# Minibinder substitutions against bacterial ribosome hibernation promoting factor

The site on bacterial ribosome hibernation promoting factor mixes lysines with exposed phenylalanine and leucine side chains, much of it on loops. A binder has to cover the greasy patches while leaving the positive charges paired or in water. Here the candidate is a 63-residue helical minibinder.

Target sequence: MNIQITSRKFKAKDSLKDYIYAEVGALDRLNDGINDIEVILSFENLKDSTKIAEIILPIPGKVLTAKENSDDFKKSVSAAVTKIEKQLSKIKTKVVDGKRSDRVERAAVSEEPPVVSPEEEEEEE

Starting binder: PSKEESEFVLYQAAADIEELDKEEATSFRNILKKVDDEEFYQKYYPLIKYFLEKLEKKLEKLQ

Structure prediction before any mutation:
Amino acid sequence: MNIQITSRKFKAKDSLKDYIYAEVGALDRLNDGINDIEVILSFENLKDSTKIAEIILPIPGKVLTAKENSDDFKKSVSAAVTKIEKQLSKIKTKVVDGKRSDRVERAAVSEEPPVVSPEEEEEEE
Amino acid sequence: PSKEESEFVLYQAAADIEELDKEEATSFRNILKKVDDEEFYQKYYPLIKYFLEKLEKKLEKLQ
């Protein structure tokens, strides 16, 4: 897994980079399709010291994004990671729900054609 | 110092002033003291003043 950290107009210190590597790196255990993650650090407003962390996570078939701001880059990163974790959880659920063939198979296994049989309805026309 | 260098120092101080070491704090203080572009100074004056005061206090503690 490759983590690319981009900081706009400043250089992230090693302490912040290490925090990001740890927090963002933990996402790898949630999805085998994760190869690259981009983390973008910026300021919304320098005067207010509003610090933005944006995570861009491409996976097979889609790109997940999360953008959070706070008074601290580590807080913003942690919040963005939490948001990505929720999106990854929904993708695992969608893969399970993507077994629509299972739902169709269940309908077929529940013997939809013979039980409800059009036989009665056909007689009535 | 260039406008770009001075702006970088302001952003860097905003990001991690509490984690600056003595050499970094000395460099930032010196750069901000040497800002001579009037337009840049007027734009950033409250922040320049604020960070200069913080940097001077930090350097006194590191002495």

All structures are models, and every binding outcome is computed from them rather than measured. Each mutant is compared with the parent, meaning the best design so far. Substitutions are always in the binder.

## 1. A15G/L20I

A first look at A15G/L20I suggests weaker predicted binding. In the parent, binder A15 rests against target F10 and F43, while binder L20 only grazes target K13. The mutant cannot be placed reliably. Glycine removes a methyl group and loosens helices, which may be the cost, though L20I could contribute.

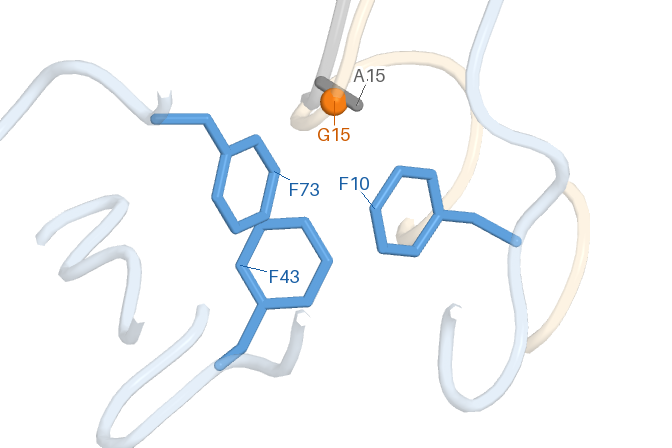
A15G beside target F10, F43 and F73, with the old side chain gray, the new one orange and target residues blue. In every panel, a dashed line is a polar contact in that particular model; the text follows the consensus of the predictions, so the two can differ.

## 2. Q12→V

With Q12→V, the binder may well bind less avidly, according to the model. Binder Q12, in helix 1, lies against target K11 and hydrogen-bonds to its backbone. Valine has no polar side-chain group to do this, which plausibly explains why no dependable complex emerges.

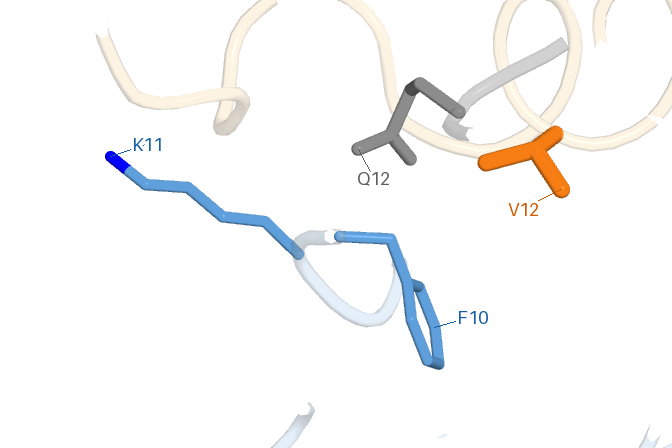
Q12→V with target F10 and K11.

## 3. K49→Q

Adding K49→Q should leave predicted binding about the same. Neither side chain at this helix 3 position keeps hold of the target, so the charge appears dispensable. The parent is unchanged.

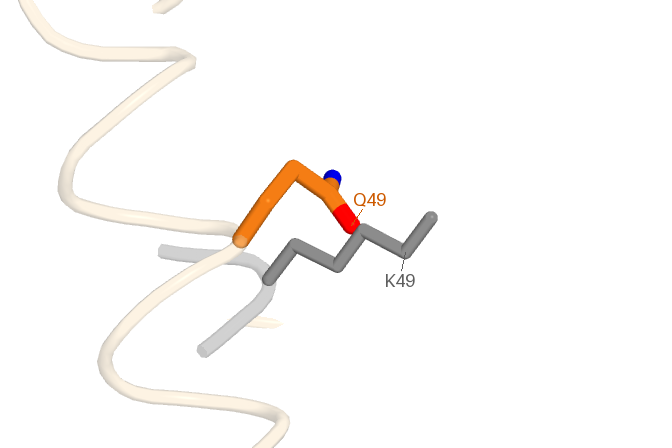
K49→Q, with no target residue near enough to draw.

## 4. Y50→K

On a computed reading, Y50→K seems to help binding. Position 50 in helix 3 has no lasting target contact before or after, and binder L47 loses its contact with target K47. The contacts do not explain the gain. This mutant becomes the parent.

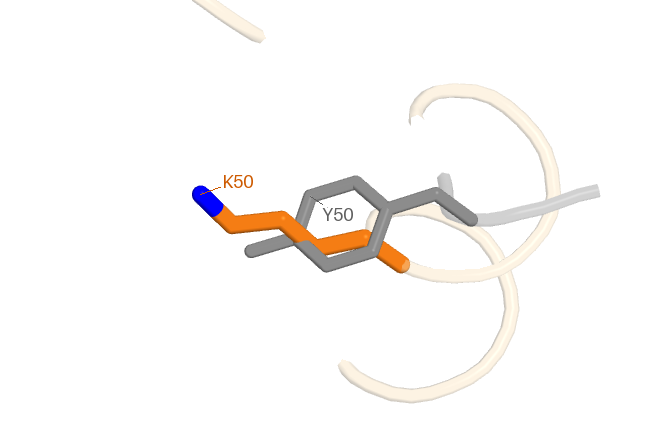
Y50→K, with no target residue in drawing range.

## 5. D16S/P46S

With D16S/P46S, the modelled binder may well hold the target far more avidly. Binder loop residue 16 leans on target K13 as either aspartate or serine, and position 46 stays off the target. Removing proline might steady helix 3, but neither substitution is tested alone. Both pass into the new parent.

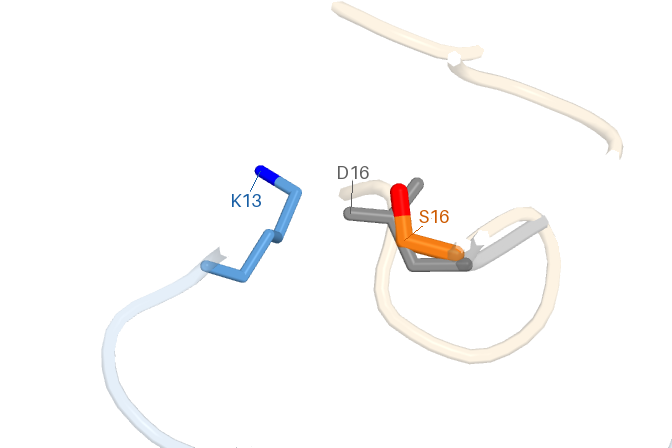
D16S with target K13, the old binder overlaid on the new pose.

## 6. I17V/E19D

Adding I17V/E19D should make predicted binding much weaker. Binder E19 lies along target K13 and hydrogen-bonds to target S15; the shorter aspartate keeps only the hydrogen bond. Neighbouring loop position 17 holds no target contact either way. The binder shifts, and its K43 loses a backbone hydrogen bond with target K47. Lost reach at 19 is a plausible cause, although I17V may alter the loop too.

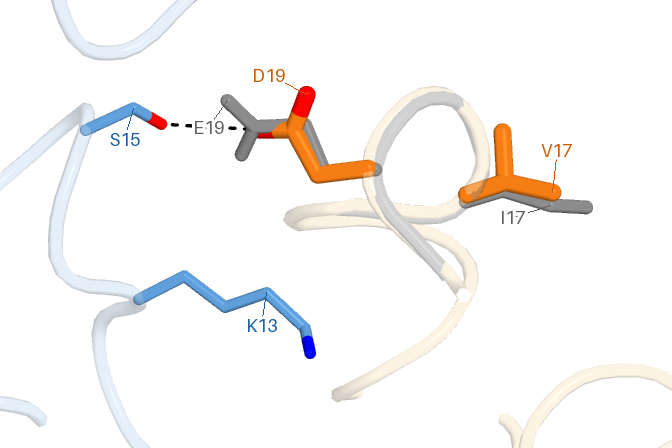
E19D and I17V with target K13 and S15, the old binder overlaid on the new pose.

## 7. Q12F/A14M

In the model, Q12F/A14M seems to hurt binding badly. Phenylalanine, like valine earlier, cannot supply the hydrogen bond from binder Q12 to the target K11 backbone. Binder A14 sits against target F43 and makes a backbone hydrogen bond with target K51, so methionine may crowd a close fit. The mutant has no trustworthy placement, and either change could be responsible.

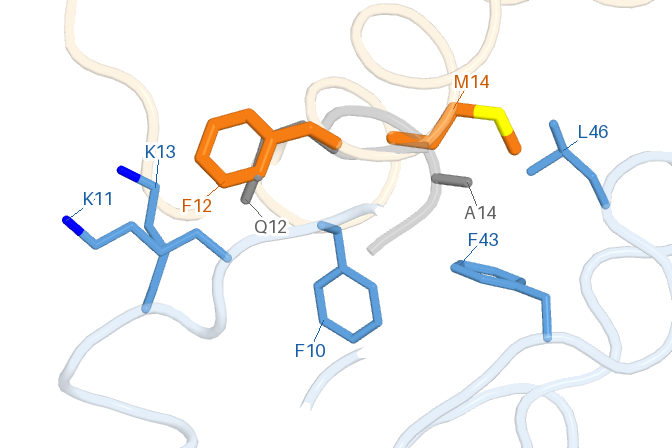
Q12F and A14M overlaid on the parent's pose, with target F10, K11, K13, F43 and L46.

## 8. K57F/K58N

With K57F/K58N, predicted avidity may well fall sharply. Both positions lie late in helix 3 and stay clear of the target, yet the backbone hydrogen bond between binder K43 and target K47 disappears. Losing two helix-friendly lysines might disturb the helix, but direct contacts offer no explanation.

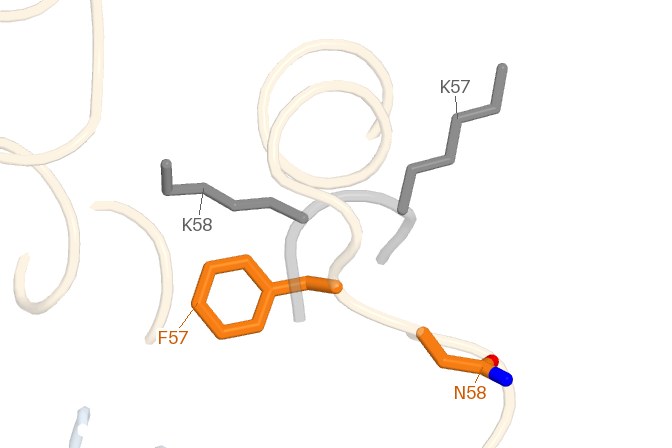
K57F and K58N, the old binder overlaid on the new pose, with no target residue near enough to draw.

## 9. E18→M

Adding E18→M should weaken computed binding greatly. Binder loop residue E18 has no persistent target contact, yet the mutant's position on the target becomes uncertain. Its negative charge may suit the lysine-rich site or support the loop, though the contacts establish neither.

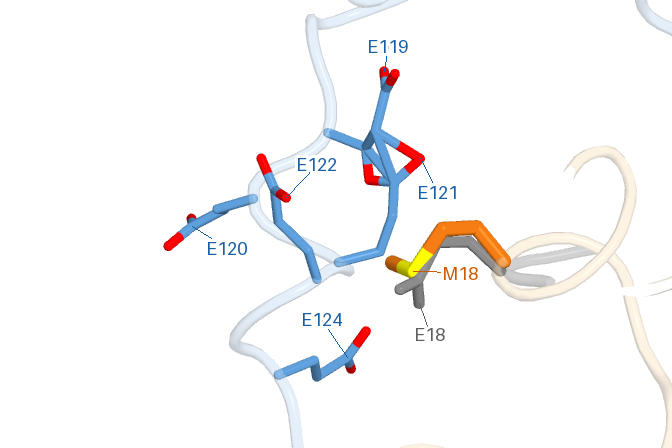
E18→M overlaid on the parent's pose, with target E119 to E122 and E124.

## 10. A15R/S16Q

The prediction for A15R/S16Q is a severe loss of binding. Binder A15 fits against target F10 and F43, and binder S16 touches target K13. With the larger pair, no convincing complex forms. Arginine probably brings too much bulk and charge to the aromatic patch, although S16Q may share the blame.

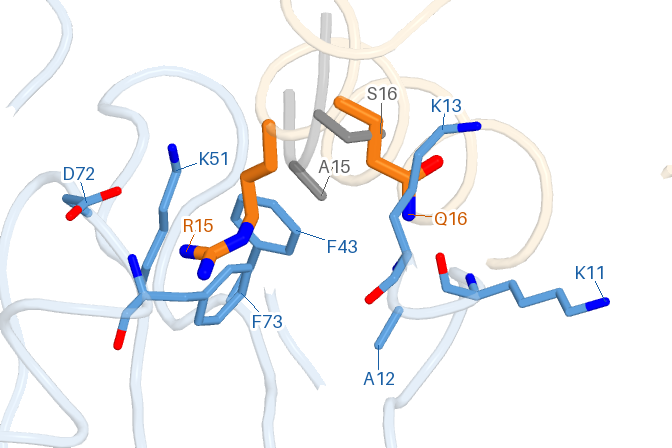
A15R and S16Q overlaid on the parent's pose, with target residues including K11, K13, F43 and F73.

## 11. K43R/K57R

With K43R/K57R, the binder may well bind far less avidly in the model. Binder K43, in helix 3, makes a backbone hydrogen bond with target K47, while binder K57 is off the interface. Both substitutions preserve charge, yet the docking becomes unreliable. The broader arginine head group might fit poorly at 43, but the pair leaves this unresolved.

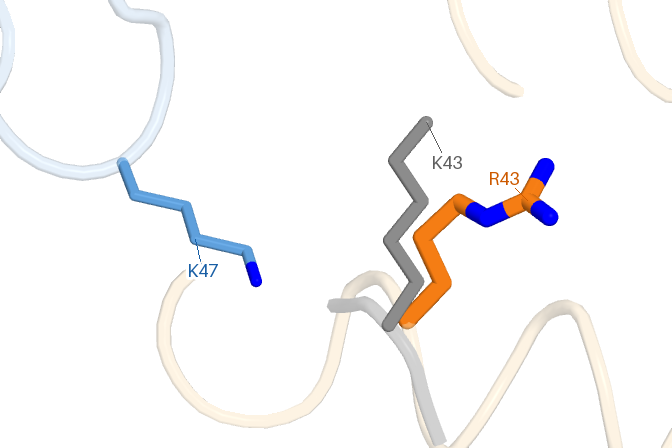
K43R overlaid on the parent's pose, with target K47.

## 12. L47Y/K58R

Adding L47Y/K58R should make modelled binding much weaker. Binder L47, in helix 3, touches target L46. Tyrosine keeps that contact and also reaches target K47, hydrogen-bonding to its backbone, while position 58 stays out of contact. However, the binder moves, and its K43 and Y44 both lose hold of target K47. The new contacts may come at the expense of better ones, though K58R is not ruled out.

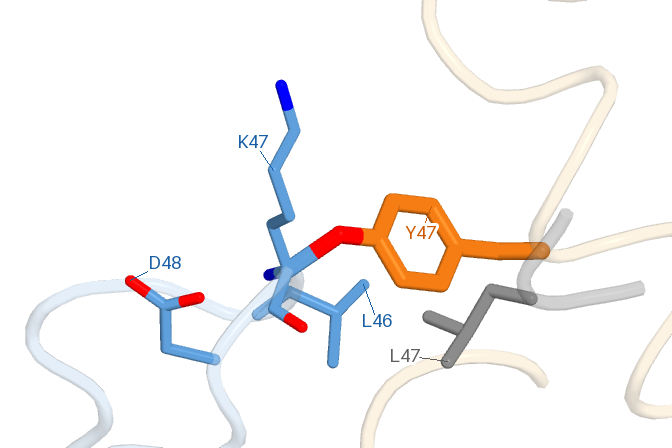
L47Y with target L46, K47 and D48.

## 13. A14Y/K58H

At a glance, A14Y/K58H seems very damaging to predicted binding. Tyrosine replaces the small binder alanine next to target F43 and K51, and the model finds no secure arrangement. Binder K58 has no target contact to lose. As with methionine, crowding at 14 is plausible, but again a second substitution is present.

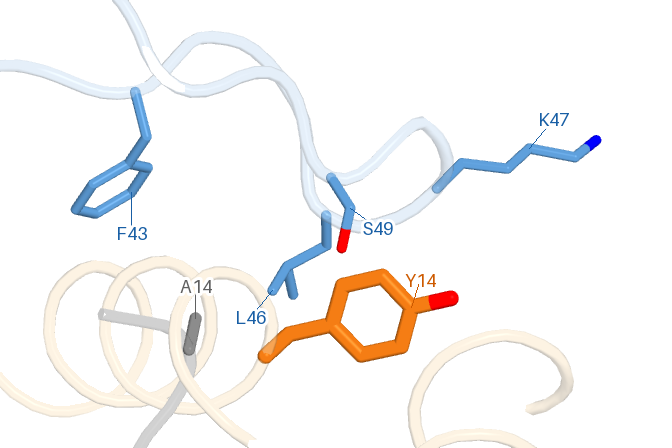
A14Y with target F43, L46, K47 and S49.

## 14. E24D/K61R

With E24D/K61R, computed avidity may well drop steeply. Binder E24, in helix 2, forms a salt bridge with target K13, whereas binder K61 is away from the interface. The mutant's binding mode is uncertain. Aspartate keeps the charge but may be too short for the bridge; the effect of K61R is unknown.

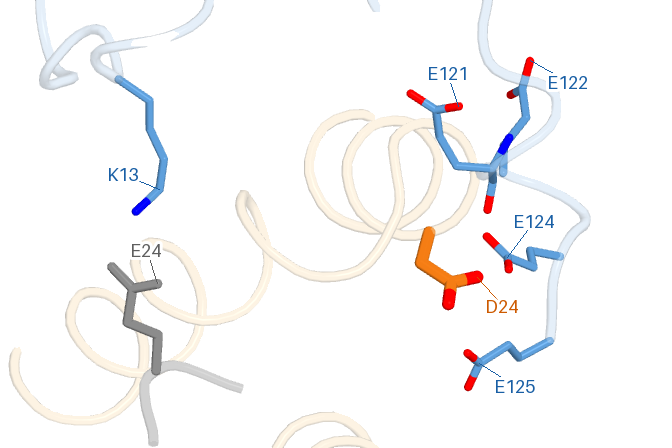
E24D overlaid on the parent's pose, with target K13, E121, E122, E124 and E125.

## 15. L20F/K34N

Adding L20F/K34N should make predicted binding tighter. Binder loop position 20 only brushes target K13 as either residue, and position 34 in helix 2 stays off the target. The contacts leave the gain unexplained, and it belongs to the pair. Both are carried into the new parent.

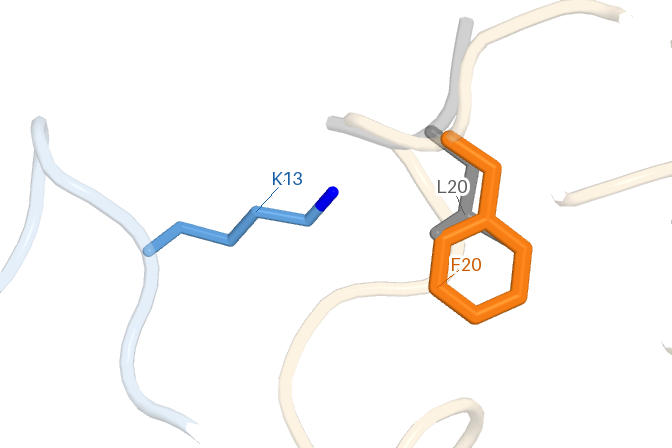
L20F with target K13.

## 16. V9A/K61A

By the model's estimate, V9A/K61A seems to hurt binding heavily. Neither binder V9 in helix 1 nor binder K61 in helix 3 maintains a target contact, yet the mutant lacks a credible pose. Trimming V9 could loosen the binder's own packing, but this is conjecture.

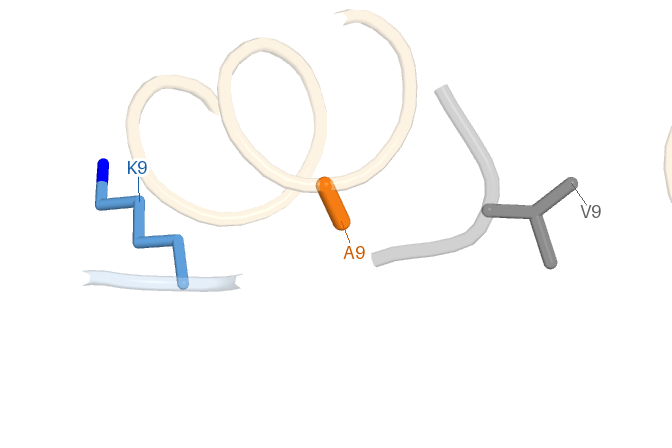
V9A overlaid on the parent's pose, with target K9.

## 17. K49Q/F51L

With K49Q/F51L, the binder may well be far less avid, as modelled. Neither helix 3 position engages the target before or after, and a new contact between binder A15 and target F73 does not compensate. K49→Q alone was about neutral in an earlier parent, so suspicion falls on F51L, perhaps through weaker internal packing.

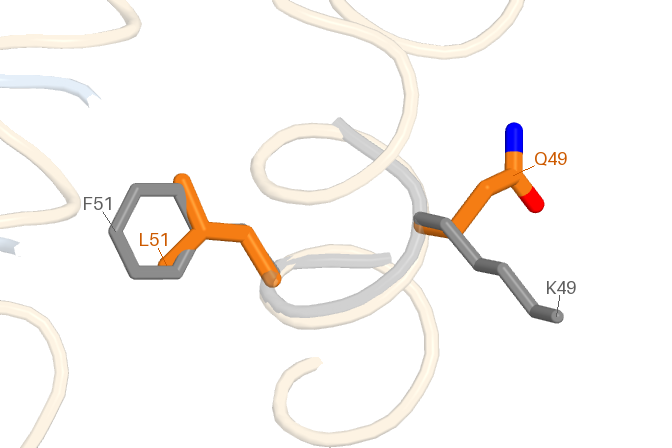
K49Q and F51L, the old binder overlaid on the new pose, with no target residue in drawing range.

## The resulting design

The best design is mutant 15, which carries D16S/L20F/K34N/P46S/Y50K. Its predicted binding is far better than that of the starting binder, and its interface is modelled with confidence.

Final binder: PSKEESEFVLYQAAASIEEFDKEEATSFRNILKNVDDEEFYQKYYSLIKKFLEKLEKKLEKLQ

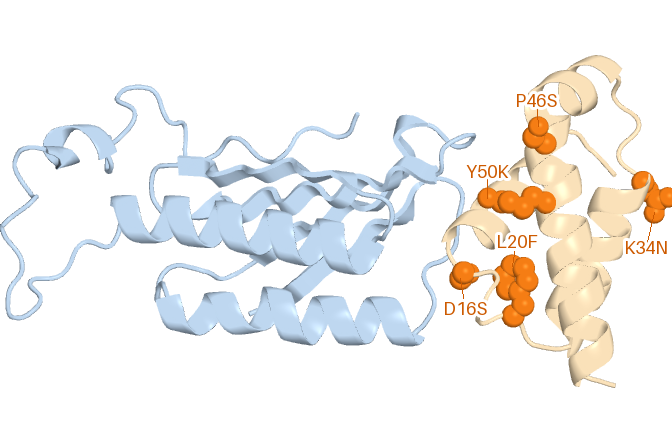
The final complex, with the target pale blue, the binder pale orange and side chains that differ from the start as orange spheres.

## What the target wants

The predictions favor a helix 1 that fits closely over the target's hydrophobic patch. Binder F8, L10 and Y11 supply aromatic and aliphatic surface against target K9, F10, F43 and L46, with small alanines at 14 and 15 against the phenylalanines. Around this patch, they favor polar side chains with enough reach: binder E7 for target K9, Q12 for the target K11 backbone, and E19 and E24 for target K13, with E19 also bonding to target S15. Serine serves at binder position 16. In helix 3, binder K43, Y44 and L47 hold the target's L46–K47 loop.

The models argue against hydrophobic replacements for binder Q12 and against E18→M. Less certainly, because the evidence comes from paired substitutions, they disfavor bulk at 14, 15 or 47, glycine at 15, arginine at 43 and shorter acids at 19 or 24. Positions off the interface also need care, since both predicted gains and large predicted losses arise from substitutions that make no lasting contact with the target.